# Design review: a minibinder against a thioredoxin-related protein

The target was a thioredoxin-related protein from Alphaproteobacteria, and the starting design was a 75-residue minibinder that met it with two helices and the loop between them.

Target sequence: MLRSFVLSAAMTVAFFSLAKAETVLLMAEERGCYWCARWTEEIGPIYPKTAVGKTAPLIRYNRRDETPDVLLTNSVRFTPTFILAHDGQEVGRIEGYPGEDFFWALLKSLFTDANIAIDETGKTNDS

Starting design: DEAFEEMFRQRFEILAQMRRMGPRVDRKLVKRLKRDFDEFVRENMKDPDDEHREEKERLIREFNREYAEWLKELQ

Computed backbone of the complex, before any changes:
């Protein structure tokens, strides 16, 4: 009995392990947001093709709507606000869109601070 | 309220967020942030009779002070 029960618990844990920890990037936006439009134009087409974008797929939402199922550290006060979420919990954010190079630097910093690895197979950091 | 106020606020927010990265920050981006700000200033300060000139000058001095403090933190 105990041995069979332990096997059942192990299978349950394995099932949750197959669902795997999820990392996503939330983008809180609103209608008429100039900097949201700039991000969409400059980064939007590229983002899903990048290592960071594959690691943390983008989820866009209107800040006036219900927040996705993620525990935020603070309310959203700027649009756009980018929220790095891991296992349903905010681990960092970028408030505003600062332009391309700064956005990538800040986002990478959030991954580093949260100890979330980025799969860089599509990027050459080889030497 | 004004487009320039939002653009200045964004520059300060970038500075604050980059500064929180600490010593890990890419030094090329540190220099670029200042260069981009100086270019932004050039574009926003073309009109000597700008009714907002004093406010803009105050914001420029504040940004440059915070940037200088950040450089000291980075060594």
């Amino acid at each position: 009995m105990l041995r069979s029960f332990v096997l059942s618990a192990a299978m349950t844990v394995a099932f949750f392990s197959l669902a795997k920890a999820e990392t996503v990037l939330l983008m809180a936006e609103e209608r008429g947001c100039y900097w949201c439009a700039r991000w969409t134009e400059e980064i939007g087409p590229i983002y899903p093709k990048t290592a960071v974008g594959k690691t943390a797929p983008l989820i866009r939402y209107n800040r006036r709507d219900e927040t996705p199922d993620v525990l935020l550290t603070n309310s959203v006060r700027f649009t756009p606000t980018f929220i790095l979420a891991h296992d349903g919990q905010e681990v960092g954010r970028i408030e505003g869109y600062p332009g391309e190079d700064f956005f990538w630097a800040l986002l990478k910093s959030l991954f580093t601070d949260a100890n979330i690895a980025i799969d860089e197979t599509g990027k050459t950091n080889d030497s | 309220d004004e487009a320039f106020e939002e653009m200045f606020r964004q520059r300060f927010e970038i500075l604050a967020q980059m500064r929180r990265m600490g010593p890990r920050v890419d030094r090329k981006l540190v220099k670029r942030l200042k260069r981009d700000f100086d270019e932004f200033v050039r574009e926003n300060m073309k009109d000597p009779d700008d009714e907002h000139r004093e406010e803009k000058e105050r914001l420029i001095r504040e940004f440059n002070r915070e940037y200088a403090e950040w450089l000291k933190e980075l060594q």

All structures and binding changes were computed rather than measured, with each outcome reflecting how a structure prediction model rated that variant's interface.

Binder helix 1 supplied most of the contact. R9 lay against target F78, while Q10 touched target W35 and hydrogen-bonded to the backbone of target Y97. E13 sat near target E95, and Q17 bonded to that residue's backbone while resting on target I94 and L106. Binder I14, M18 and M21 together covered target P98, F102, L106 and S109.

In the loop, R24 formed a salt bridge with target D113. From helix 2, L29, R32 and L33 gathered around target F102, with L29 also touching target D101 and R32 pairing with its charge. Each mutant was made from the best design so far, called the baseline, and compared with it.

## Helix 1 along target P98, F78 and E95

The substitution I14→F left predicted affinity essentially unchanged. The ring kept isoleucine's contact with target P98 but exchanged target F102 for L106, and binder Q10 came away from target W35. Packing seems to have been redistributed without a net gain, and the starting design remained the baseline.

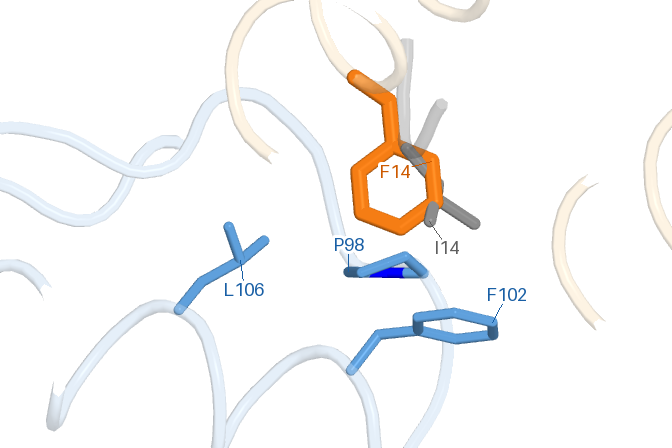
Binder I14→F beside target P98, F102 and L106, with the old side chain in gray, the new one in orange and target residues in blue. These views use one predicted model apiece and draw its polar contacts as dashes; the text counts only contacts that most of the models share.

E6→Y made no appreciable difference to predicted binding. The glutamate had no stable partner, whereas tyrosine reached target F78 and hydrogen-bonded to the backbone of target T79. The binder also shifted, bringing its R9 near the like charge of target R77. Binder Q10 left target W35, Q17 lost its backbone bond and R24 lost its salt bridge. These costs may have cancelled the gains, and the substitution was not kept.

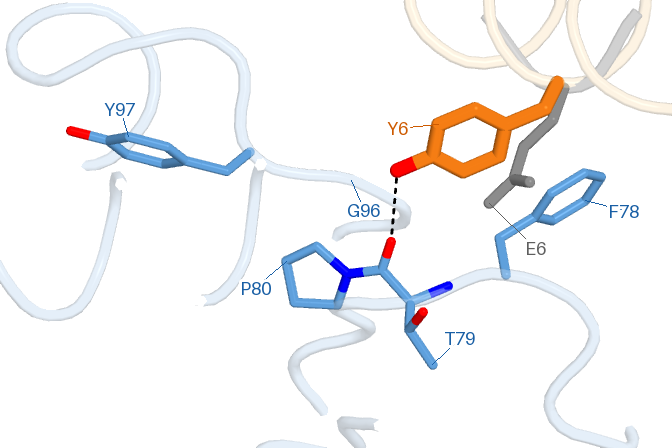
E6→Y near target F78, T79 and P80, with the old binder superimposed on the new pose.

With E13→L, predicted affinity rose sharply. The glutamate had held a negative charge close to target E95, while leucine carried none and settled against target F78. Binder R32 also gained packing against target D101. Relief of repulsion and a new hydrophobic contact probably both contributed, and this mutant became the baseline.

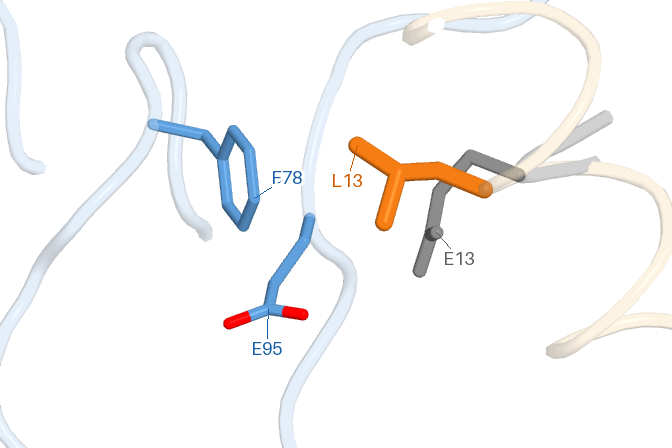
Binder E13→L with target F78 and E95.

## Polar contacts and the W35 edge

The double mutant R24→N/R32→K left the modelled interface about as good as before. Asparagine gave up R24's salt bridge to target D113 and its hydrogen bond to target S109. Lysine stayed on target F102 but lost target D101. Exposed salt bridges often contribute little because water competes for both partners, which may explain the tolerance. The baseline did not change.

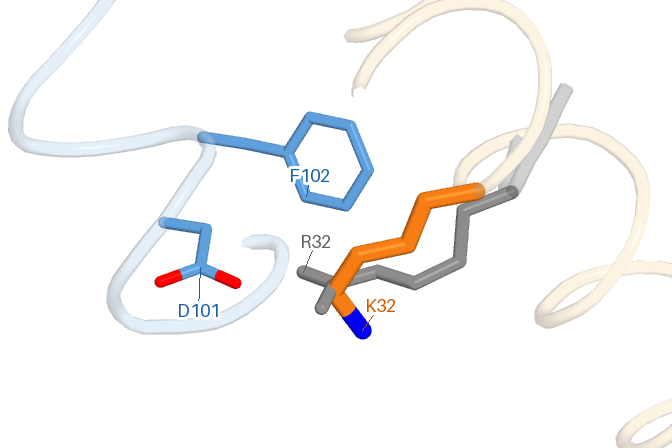
The R32→K substitution beside target D101 and F102.

Q17→R was predicted to diminish binding severely. Glutamine had fitted against target I94, E95 and L106 while hydrogen-bonding to the E95 backbone. With arginine, the binder could not be placed reliably. The longer, charged side chain may have been unable to reproduce that fit, and Q17 was retained.

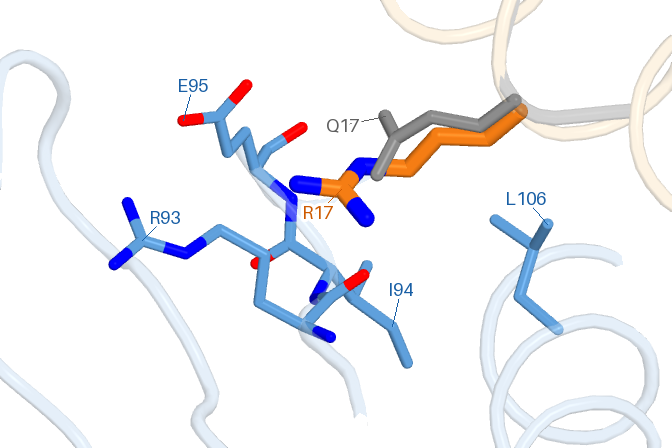
Q17→R near target R93, I94, E95 and L106, with the mutant superimposed on the earlier design's pose.

M7→E/R32→K was predicted to boost binding. Methionine had made no lasting contact, but E7 lay against target W35, as did binder E6. Binder Q10 added a hydrogen bond to the backbone of target T79, and I14 reached target L106. K32 touched target D101 and F102 without arginine's salt bridge. The gains along helix 1 suggest better seating there, although neither substitution was tested alone. Both were carried forward.

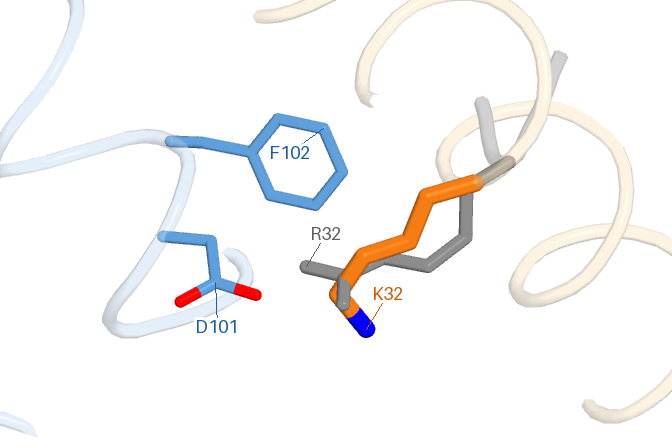
Binder R32→K with target D101 and F102.

## The hydrophobic patch around target F102 and L106

On this baseline, I14→F made predicted affinity fall steeply. Phenylalanine kept isoleucine's contacts with target P98, F102 and L106 and added target I94, G96 and Y97. Meanwhile binder E6 lost target W35, and Q17 lost target I94. The ring may have unsettled its neighbours in this setting, although the same substitution had been harmless in the starting design. I14 stayed.

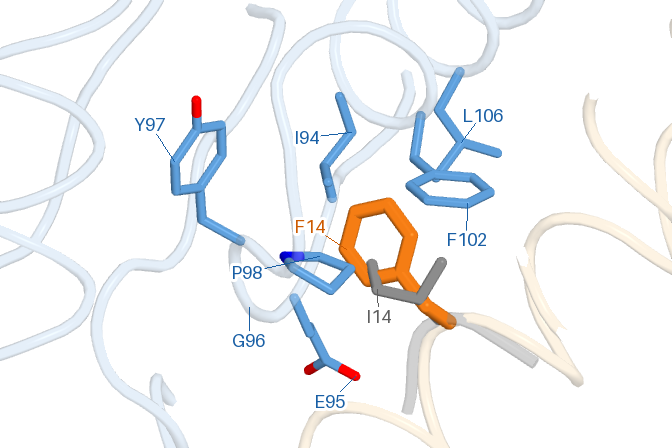
I14→F among target I94, G96, Y97, P98, F102 and L106.

Predicted binding held steady with M18→L. Leucine covered target F102 and L106 as methionine had, and the only loss was the contact between binder M21 and target L106. Either hydrophobic side chain appeared adequate here, and the baseline kept methionine.

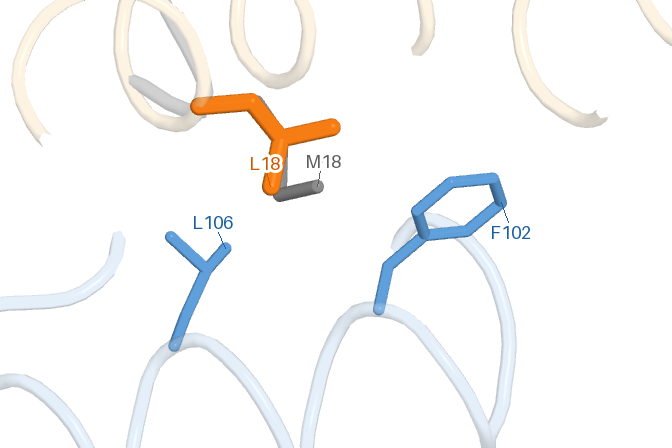
Binder M18→L against target F102 and L106.

## Helix 1 at target W35 and the I94–E95 strand

The modelled interface deteriorated badly with E6→K/E7→F. Both glutamates had rested on target W35, and neither replacement found a consistent partner. Further along the binder, R9 left target F78, Q10 lost its bond to target T79, and I14 left target L106. The pair removed two negative charges and added a positive one, which may have altered how this end of the helix sat. It was not kept.

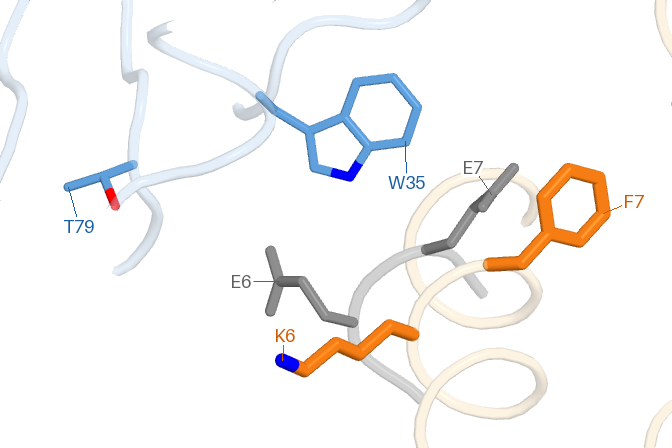
E6→K/E7→F near target W35 and T79.

Predicted affinity was far lower for Q17→L. The mutant had no dependable binding arrangement, so its contacts could not be read. Leucine could in principle pack against target I94 and L106, but its side chain cannot hydrogen-bond to the backbone of target E95. Hydrophobic contact alone was apparently insufficient, and glutamine stayed.

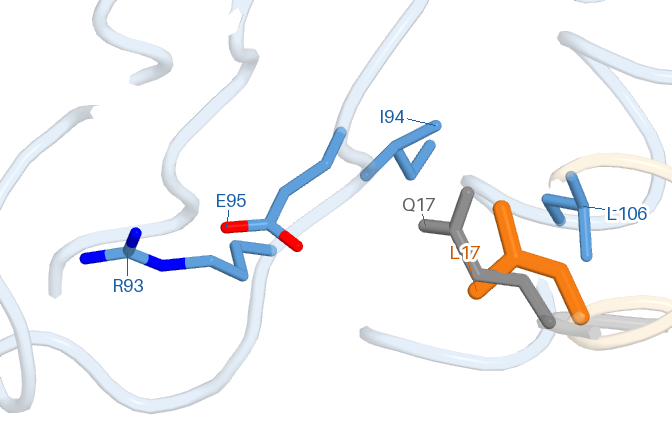
Binder Q17→L with target R93, I94, E95 and L106.

## Helix 2 at target D101 and F102, with sites on helix 1

L29→M was predicted to destabilize the complex greatly. Methionine touched target D101 and F102 just as leucine had, while binder M21 lost target L106. That same loss had been harmless with M18→L, so the contacts do not explain this result. Leucine's branched shape may matter, and it was retained.

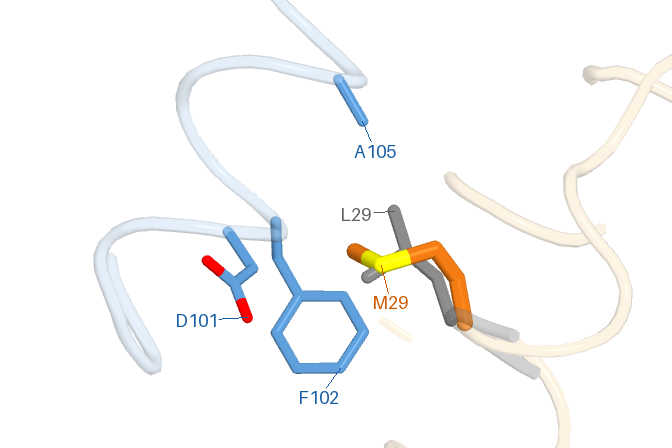
L29→M beside target D101, F102 and A105.

Combining Q17→H/L29→Y sent predicted affinity far below the baseline. No trustworthy placement emerged to replace the contacts of Q17 with the target strand and of L29 with target D101 and F102. Both positions had already proved sensitive on their own, so either rigid ring could have been responsible. Neither was adopted.

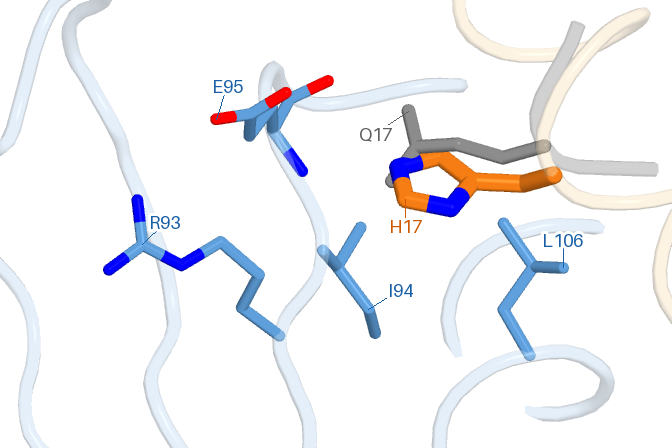
The Q17→H substitution near target R93, I94, E95 and L106.

E6→I/L29→P was predicted to diminish binding drastically. E6 had touched target W35 and L29 had touched target D101 and F102, but the mutant's position on the target was uncertain. Proline lacks the backbone amide hydrogen that a helix uses and may have distorted helix 2, though a cost from isoleucine could not be excluded. The baseline stood.

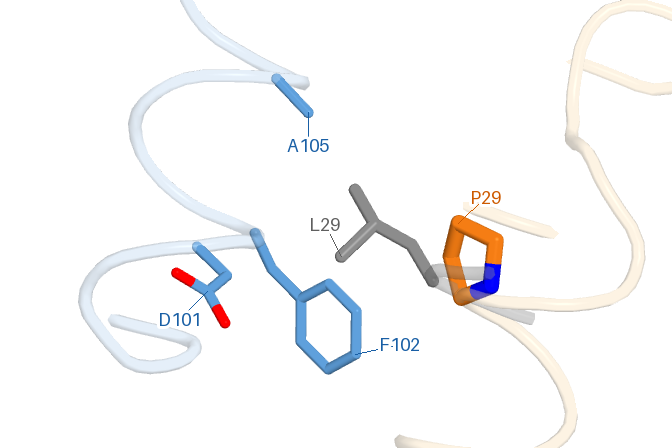
The L29→P substitution near target D101, F102 and A105.

## The flank of helix 1 and the interface rim

With A16→L, the modelled interface improved. Neither alanine nor leucine made sustained contact with the target, but binder Q10 gained target G96 and binder L13 gained target E95. The effect was presumably indirect, perhaps through packing within the binder that adjusted helix 1. This mutant became the baseline.

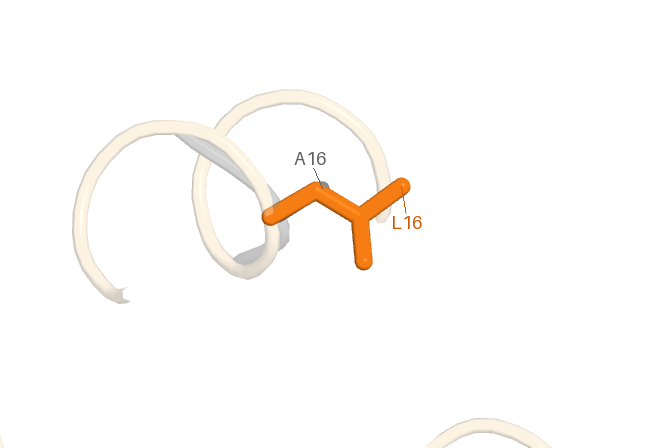
Binder A16→L, with no target residue close enough to be drawn.

Predicted affinity fell heavily with E7→K/R24→N. Lysine only grazed target W35, where glutamate had packed. Asparagine lost the links to target S109 and D113, and binder L13 slipped off target E95. R24→N had been tolerated in an earlier pair, which casts suspicion on the charge reversal at position 7, but the backgrounds differed and neither substitution was isolated. Both were dropped.

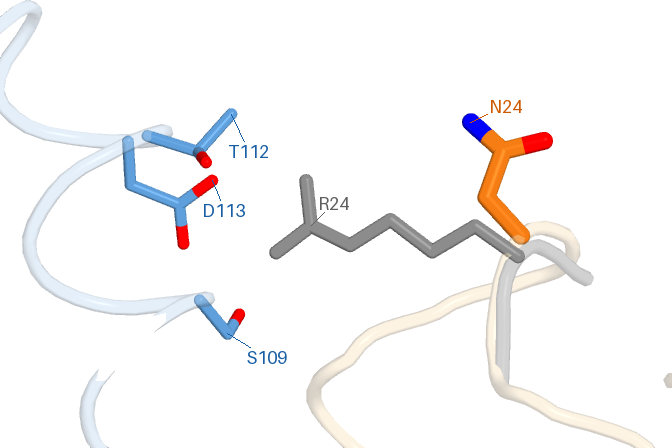
The R24→N substitution beside target S109, T112 and D113.

## The middle of helix 1 against target I94 to P98

In the baseline carrying L16, I14→F was predicted to destabilize the complex substantially. The ring again extended beyond isoleucine's partners to target I94, G96 and Y97. However, binder Q10 lost target G96 and L13 lost target E95, the contacts that had arrived with A16→L. Its wider reach seemingly came at its neighbours' expense, and isoleucine was kept.

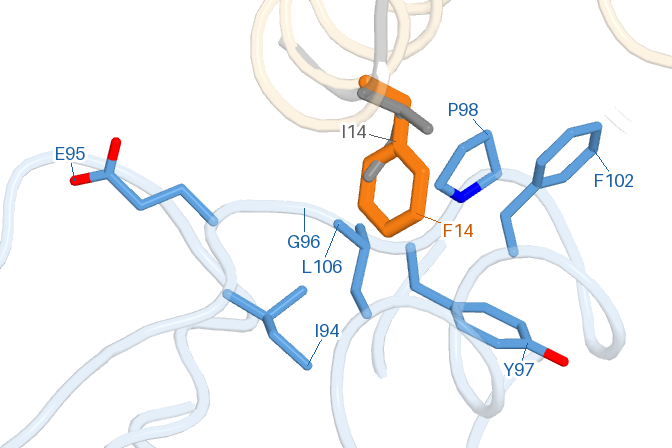
Binder I14→F with target I94, E95, G96, Y97, P98, F102 and L106.

For R11→L/Q17→S, predicted affinity was much lower. R11 had only brushed target W35 and P98, whereas Q17 had been bonded to the target strand, and the mutant found no convincing docked position. Serine is probably too short to make that bond. This would agree with the other Q17 mutants, although a contribution from R11→L remained possible. The pair was not carried forward.

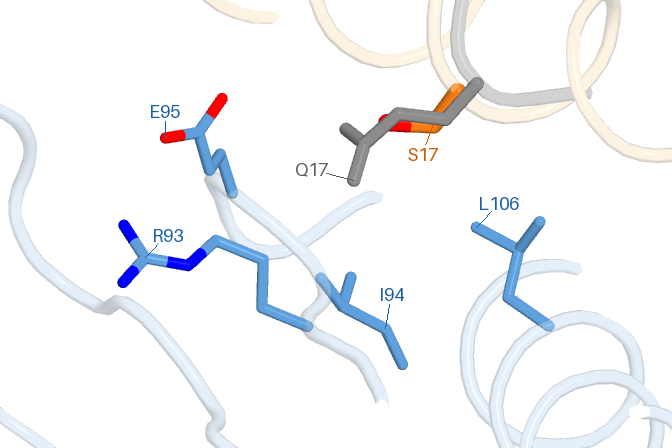
The Q17→S substitution near target R93, I94, E95 and L106.

I14→Y left predicted affinity about level with the baseline. Tyrosine kept isoleucine's partners and added target I94, G96 and Y97, as phenylalanine had, but it also hydrogen-bonded to the backbone of target G96. Elsewhere, only binder K32's contact with target D101 was lost. The new bond may have offset the cost of fitting a ring, so size alone cannot explain the phenylalanine results. The baseline was unchanged.

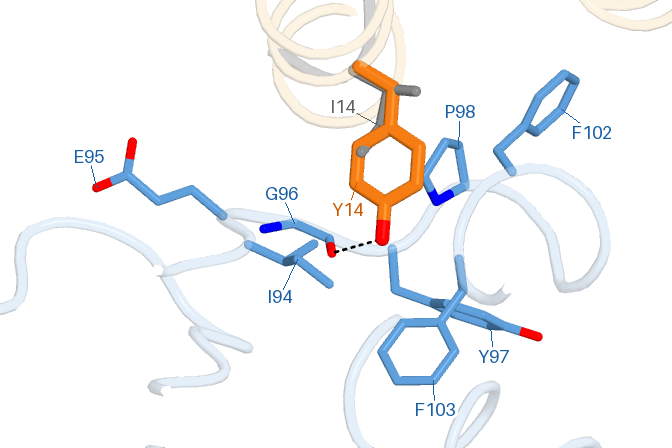
I14→Y among target I94, G96, Y97, P98 and F102.

## The whole interface

The best design carried M7→E/E13→L/A16→L/R32→K. Its predicted affinity was far higher than that of the starting design, and its interface was modelled with confidence.

Final design: DEAFEEEFRQRFLILLQMRRMGPRVDRKLVKKLKRDFDEFVRENMKDPDDEHREEKERLIREFNREYAEWLKELQ

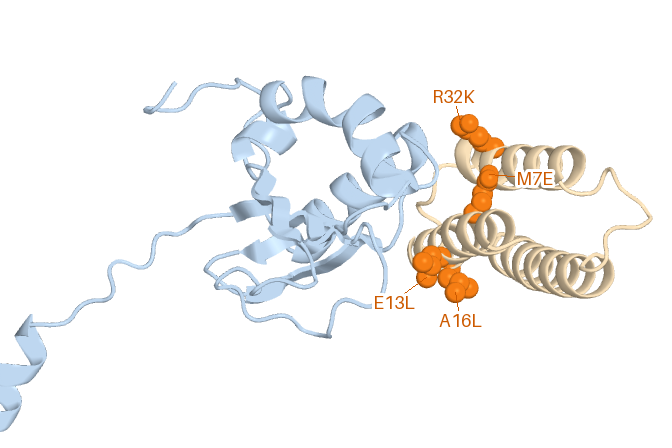
The whole final complex, with the target in pale blue, the binder in pale orange and the side chains that differ from the start as orange spheres.

The predictions favor a binder that combines hydrogen bonds to the target's backbone with close hydrophobic packing. Glutamine at binder position 17 bonded to target E95, and every mutant lacking it lost a reliable pose. Glutamine at position 10, which was never varied, bonded to target T79 and Y97.

Around these bonds, the predictions favor leucine at binder position 13 against target F78, and isoleucine at 14, methionine or leucine at 18 and leucine at 29 around target F102. Tyrosine was tolerated at 14, and leucine at 16 helped without direct contact. At the rim, glutamates at binder positions 6 and 7 suited target W35, though that evidence came from paired substitutions and tyrosine was tolerated at 6. The salt bridges from binder positions 24 and 32 appeared less important.

The predictions argue against an acidic side chain beside target E95, any of the tested replacements for binder Q17 or L29, and phenylalanine at binder position 14 in the improved designs. More tentatively, they also disfavor lysine at binder position 6 and lysine or phenylalanine at 7.